Q: The target is a glutathione S-transferase domain-containing protein from Pseudomonadota: MNRTLYDLTAADGTRFSPYCWRVKLALAHKNLAYETIPWHFTEKEALAASGQGKVPVLLDGANIVSDSQIIADYLERTYPNEASLFGEPPARALSMFVKQWAEMSLHPALAQVVVADIHRRLHPKDQEYFRLTREAMLGRRLEEFDATRHLALERLDLVLRPLRKLLTDQAFLAGEAPNWADHIVFGALQWGRLMSSTPLFQPGDALLGWMERVLGTYGLEDATPAA

The starting nanobody, numbered sequentially, is: EVQLVESGGGLVQPGGSLRLSCAASGFKYFPGLMSWVRQAPGKGLEWIGRIALSGSAKYNPSLKSLVTISRDNSKNTLYLQMNSLRAEDTATYYCAKITYKIPSSSPGDYTLDYWGQGTTVTVSS

Co-folded model of the target and the binder:
Amino acid sequence: MNRTLYDLTAADGTRFSPYCWRVKLALAHKNLAYETIPWHFTEKEALAASGQGKVPVLLDGANIVSDSQIIADYLERTYPNEASLFGEPPARALSMFVKQWAEMSLHPALAQVVVADIHRRLHPKDQEYFRLTREAMLGRRLEEFDATRHLALERLDLVLRPLRKLLTDQAFLAGEAPNWADHIVFGALQWGRLMSSTPLFQPGDALLGWMERVLGTYGLEDATPAA
Amino acid sequence: EVQLVESGGGLVQPGGSLRLSCAASGFKYFPGLMSWVRQAPGKGLEWIGRIALSGSAKYNPSLKSLVTISRDNSKNTLYLQMNSLRAEDTATYYCAKITYKIPSSSPGDYTLDYWGQGTTVTVSS
Repeated sequence: MNRTLYDLTAADGTRFSPYCWRVKLALAHKNLAYETIPWHFTEKEALAASGQGKVPVLLDGANIVSDSQIIADYLERTYPNEASLFGEPPARALSMFVKQWAEMSLHPALAQVVVADIHRRLHPKDQEYFRLTREAMLGRRLEEFDATRHLALERLDLVLRPLRKLLTDQAFLAGEAPNWADHIVFGALQWGRLMSSTPLFQPGDALLGWMERVLGTYGLEDATPAA
Repeated sequence: EVQLVESGGGLVQPGGSLRLSCAASGFKYFPGLMSWVRQAPGKGLEWIGRIALSGSAKYNPSLKSLVTISRDNSKNTLYLQMNSLRAEDTATYYCAKITYKIPSSSPGDYTLDYWGQGTTVTVSS
């Protein structure tokens, strides 16, 4: 039976969710075929069977699994004969630190750069929902982010410095092959790269090289429509 | 112990077709990135192409119309289909696991590991 992933999309078809990207990479890592259903923020009814209103939602036969970390744990338990997402216990433990750092430091730094850009690229039916929820969450109007973009980029650069240094000296966060830690950080940077109105990375940036290596490992360079 | 074993080589007439196989054993998981290369007599190595776990392949532009790389992950086997063979396609053909070179100066900066023994293709009338 095929697997299906509900996958957040912009008006132009760009699949930008950092959390959905984590799952797409995990599915590729486990060599599991799947299809995506494009999902817009306000299409909450489509997710009713999951008991909640956020993506990613994975349908795997009769199993309905939501939340990217719960999905990753589900895949590891359910497909133990495929390559491990986490590796050995110490590596899994460190990936949980990477998850907390990404969600509490990297995502907020990226949001300061891209949230207004995202709003402009969403389907009209999602734009008011996104504005209301993100302004409440961030405490600022979306238009204020455009005015402070340069400062946001400087702060993002500081957050990225350790990552750039590491990836100059090794192929992946996990070493010679990517694991869940790479998927987590890739999801964030792909979100930023896809949605930013201006380039986040200059040619030759170690982060671009790393992102290309992650995609290349899984054959995903051109597999996702409307990058 | 990790092994890659190529097979399917032999004598073939010009214009003919041949499918080479590469059987992988000893890997905990079938490698996600695999490559075919060849070496004509008295020549250096020539990269043919690479294939990702998904089956997505990229090719040497000069050979793109002549070859197709595929894989059967359930059999841990990589394939090279060659068509319209010519005398200049006479070579020993190898499969290998791809490992990214670090530091990388460009996309596709690889090393090739766990080379097979090769299988020889001779195109001759």

Every structure and effect on binding here comes from computation, not experiment.

Is the binder variant I102->P/P103->S better than the start, worse, or tied?

A: Better, by prediction, so it becomes the reference, the design that further swaps build on. The start has no reliable placement on the target. Now P102, in CDR3, rests against target D169, Q170 and A171, while binder S103 grazes target L167 and R213. Moving the proline may reshape the loop to fit, though neither swap can be credited alone.

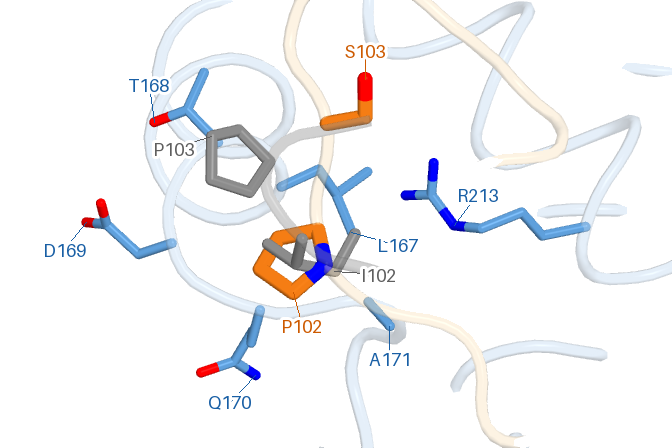
I102->P/P103->S near target L167 to A171 and R213, with old side chains gray, new ones orange and target residues blue. Dashes in these pictures mark polar contacts in a single prediction; the text follows the consensus of the predictions, so the two can differ.

Q: True or false: relative to the reference, P102->E/S105->D would favor binding.

A: False; it is predicted to disfavor binding strongly. In the reference, P102 lies against target D169 to A171 and S105 skims target G204, but the variant finds no dependable pose. Two added acids may be unwelcome near target D169, and losing proline may loosen the loop.

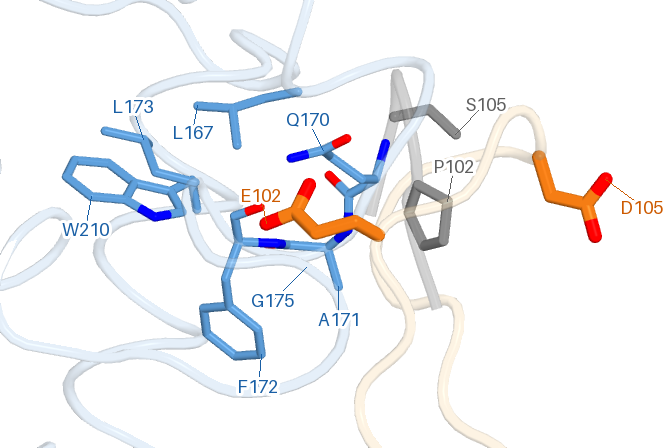
P102->E/S105->D overlaid on the earlier pose, near target Q170, A171 and F172.

Q: What happens to affinity with P102->V/S104->G?

A: Predicted affinity falls, so the reference stays. Valine keeps proline's contacts and adds target T168. G104 still brushes target T168 but leaves G204, and binder K28 gains a salt bridge to target E88. These contacts don't explain the decline.

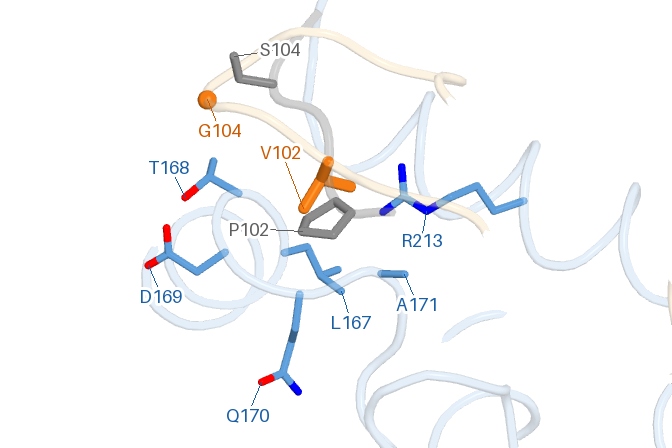
P102->V/S104->G beside target T168, D169, Q170 and A171.

Q: How does Y100->L/K101->E stack up against the reference?

A: Far behind on predicted binding, with no convincing pose. The reference's Y100 leans on target F172, R213 and T217, while its K101 only brushes target A171 and R213. Leucine may cover that patch less well than an aromatic ring, but the charge reversal could also matter.

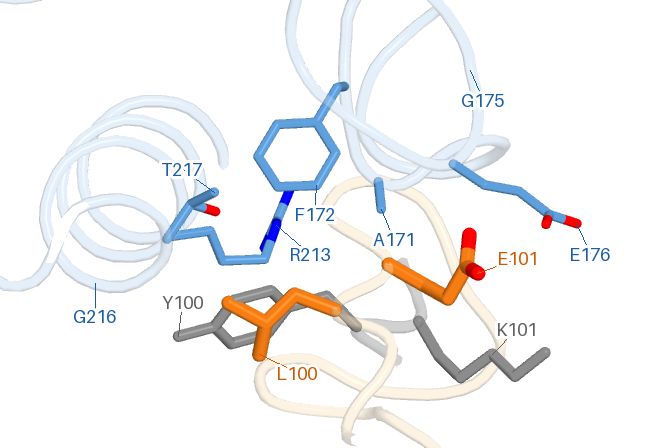
Y100->L/K101->E overlaid on the earlier pose, near target F172, R213 and T217.

Q: Does S54->N/S104->G hold on to the target more tightly?

A: Seemingly yes, as modelled, and it becomes the reference. In CDR2, S54 only grazes target N31 and Y218, whereas the longer N54 hydrogen-bonds to the backbone of target Y218 and G219. G104 trades serine's light contacts for a backbone-to-backbone hydrogen bond with target T168. Binder S103 gains bonds to the backbone of target L167 and A206, and binder K58 a salt bridge to target E221. Glycine may let CDR3 settle closer, but it also appears in the losing P102->V variant, so it guarantees nothing.

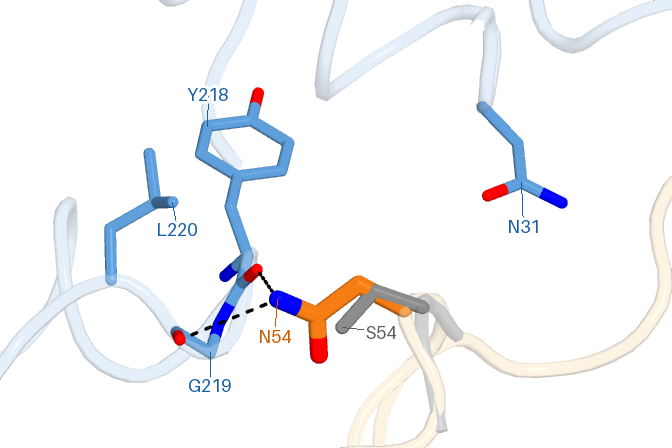
S54->N beside target N31, Y218 and G219.

Q: Better, worse or tie for N54->D/G104->V?

A: Much worse in the prediction, with no trustworthy placement. Both original residues hydrogen-bond to target backbone, N54 at Y218 and G219 and G104 at T168. Aspartate lacks asparagine's side-chain donor, and branched valine restricts the backbone, so either could be responsible.

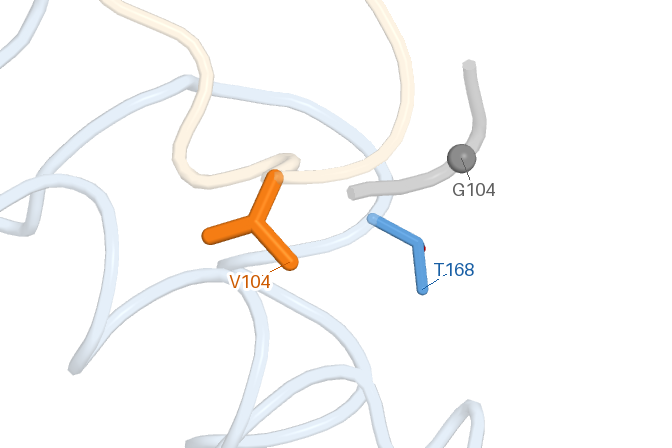
G104->V overlaid on the earlier pose, beside target T168.

Q: True or false: P102->E/S103->E would improve on the reference's binding.

A: False; expected binding drops sharply, and no clear pose emerges. The reference's P102 sits against target D169 and Q170, and its S103 hydrogen-bonds with target L167, A206 and R213. Glutamate might seem a good partner for that arginine, but it may be too long for serine's niche. Losing proline could contribute too.

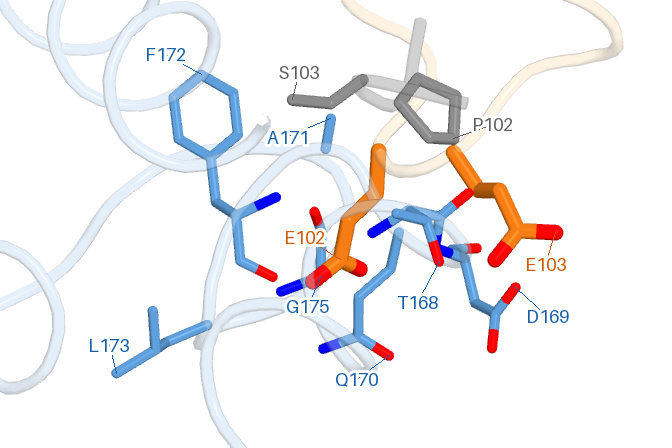
P102->E/S103->E overlaid on the earlier pose, near target T168 to L173.

Q: What does Y29->F/A52->V do to affinity?

A: Computed affinity falls. Binder Y29, in CDR1, rests on target E82 and A83, while phenylalanine makes no lasting contact, which suggests the hydroxyl helps seat the ring. In CDR2, A52 skims target G216, Y218 and G219, whereas valine presses on G219 alone. Binder K58 also loses its packing against target E221.

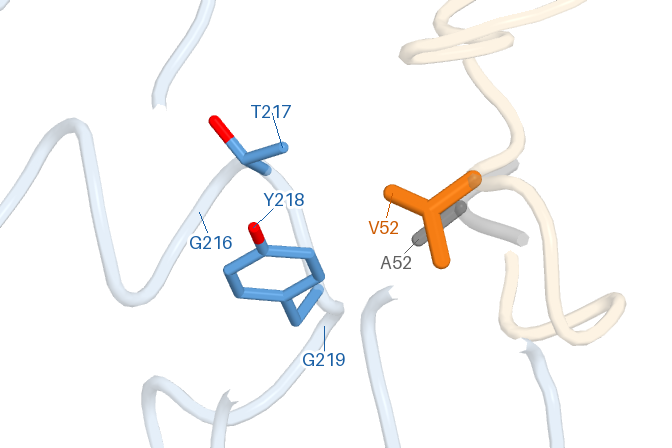
A52->V beside target G216 to G219.

Q: How does A52->E/N54->L compare with the reference?

A: It is predicted to fall far behind, without a reliable pose. Leucine's side chain cannot replace N54's hydrogen bonds to target Y218 and G219. Glutamate brings bulk and charge where alanine lightly meets that same stretch, probably a poor fit.

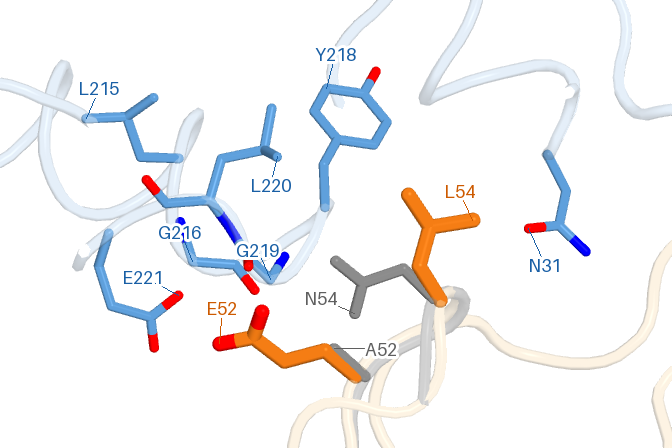
A52->E/N54->L overlaid on the earlier pose, near target G216, Y218, G219 and E221.

Q: Does R50->L/Y100->M grip the target more tightly?

A: Seemingly not; its modelled grip loosens. R50, in CDR2, forms a salt bridge with target E221, while leucine finds no stable partner, and binder K58 stops packing on E221. Methionine keeps Y100's contacts with target F172, R213 and G216. The lost charge pair is the likelier cause, though it isn't tested alone.

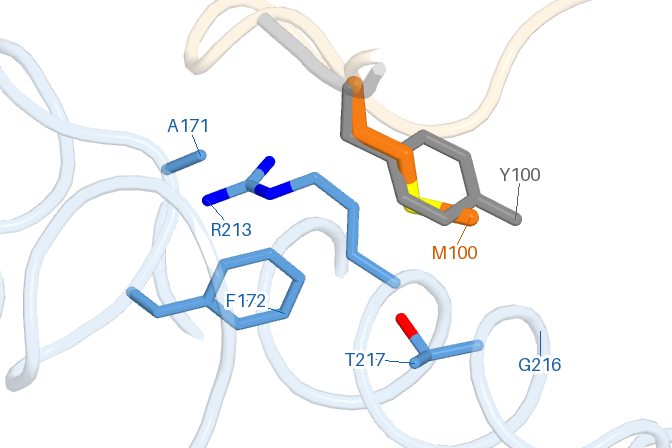
Y100->M beside target F172, R213 and G216.

Q: Which tag fits K28->Y/G104->Y: better, worse or tie?

A: Worse, by a wide predicted margin, with no dependable placement. In the reference, K28 of CDR1 just reaches target E88, and G104 bonds to target T168. The swaps remove a positive charge near an acid and put a large ring where the loop approaches closely, which may crowd it.

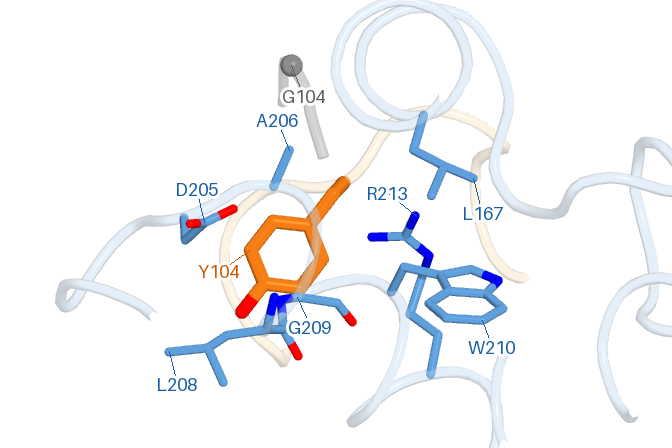
G104->Y overlaid on the earlier pose, near target L167, A206, W210 and R213.

Q: True or false: L53->T/Y100->F would favor binding.

A: False; it is expected to disfavor binding. Threonine keeps the CDR2 leucine's contact with target N31. Phenylalanine stays on target F172 and R213 but loses G216, and binder K58 again loses its packing on target E221. Tyrosine's hydroxyl or leucine's larger surface may be what is missed.

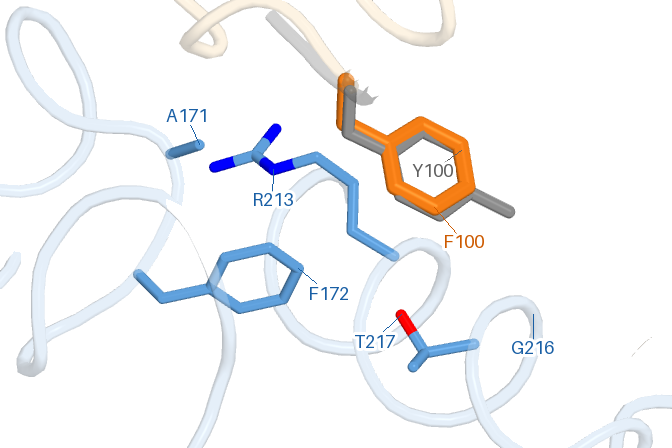
Y100->F beside target F172, R213 and G216.

Q: What happens to affinity when Y100->I/S103->W is introduced?

A: Predicted affinity falls steeply, and no convincing pose remains. Tryptophan probably cannot fit where serine bonds with target L167, A206 and R213, and isoleucine may be a poor substitute for the flat ring against target F172, R213 and G216.

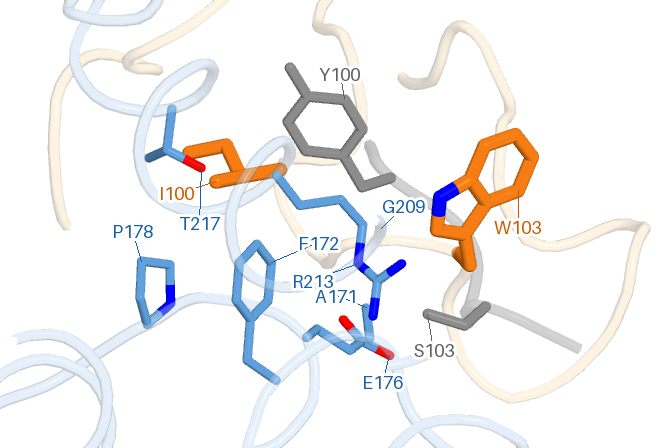
Y100->I/S103->W overlaid on the earlier pose, near target F172, G209, R213 and T217.

Q: How does G32->F/S56->N stack up against the reference?

A: Ahead on predicted binding, so both swaps are kept. In CDR1, G32 has no consistent contact, whereas phenylalanine nestles against target H29, A83, T217 and Y218. In CDR2, S56 only grazes target G219, whereas asparagine hydrogen-bonds to its backbone. Filling unused space and adding a bond could both help.

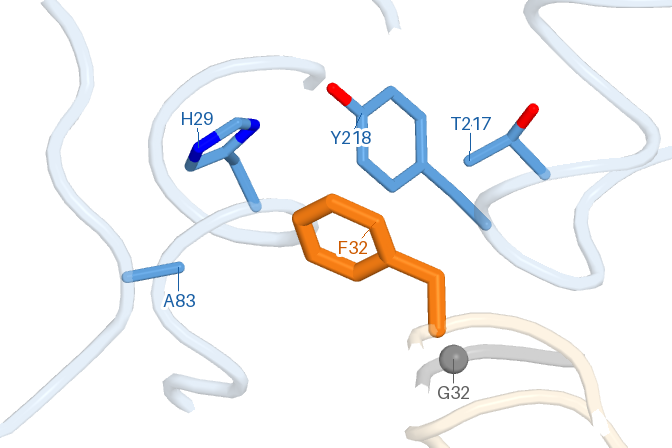
G32->F among target H29, A83, T217 and Y218.

Q: Which design comes out best overall?

A: That one, carrying G32->F/S54->N/S56->N/I102->P/P103->S/S104->G. Its predicted binding is far better than the start's, with moderate confidence in the interface. Its sequence is: EVQLVESGGGLVQPGGSLRLSCAASGFKYFPFLMSWVRQAPGKGLEWIGRIALNGNAKYNPSLKSLVTISRDNSKNTLYLQMNSLRAEDTATYYCAKITYKPSGSSPGDYTLDYWGQGTTVTVSS

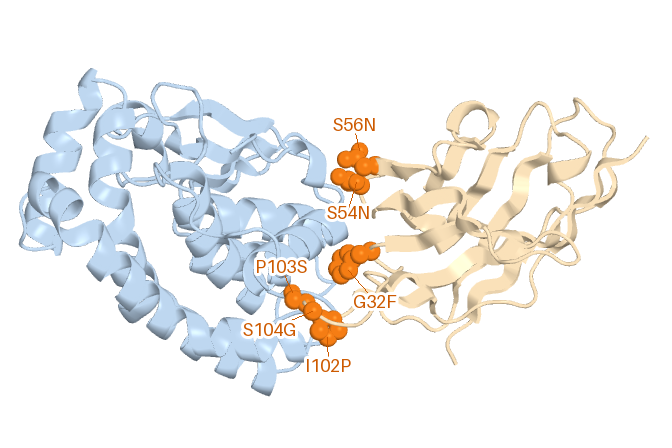
The whole final complex, with the target pale blue, the binder pale orange and side chains that differ from the start as orange spheres.

Q: What does this target want from a binder?

A: The predictions favor contact from all three loops. In CDR3, that means tyrosine at 100 against target F172 and R213, proline at 102 against target T168 to Q170, and a small hydrogen-bonding serine at 103, followed by glycine. In CDR2, they favor asparagines at 54 and 56 for the target backbone around G219, and positive charges at 50 and 58, which pair with target E221 and D222 in the final model. In CDR1, they favor lysine at 28 for target E88, tyrosine at 29 on target E82 and A83, and an aromatic ring at 32 by target H29 and Y218.

They disfavor variants with acids at binder positions 52, 54 or 101 to 103, bulk at 103 or 104, or replacements for R50 or Y100. Since the swaps all come in pairs, each single-position preference is an inference.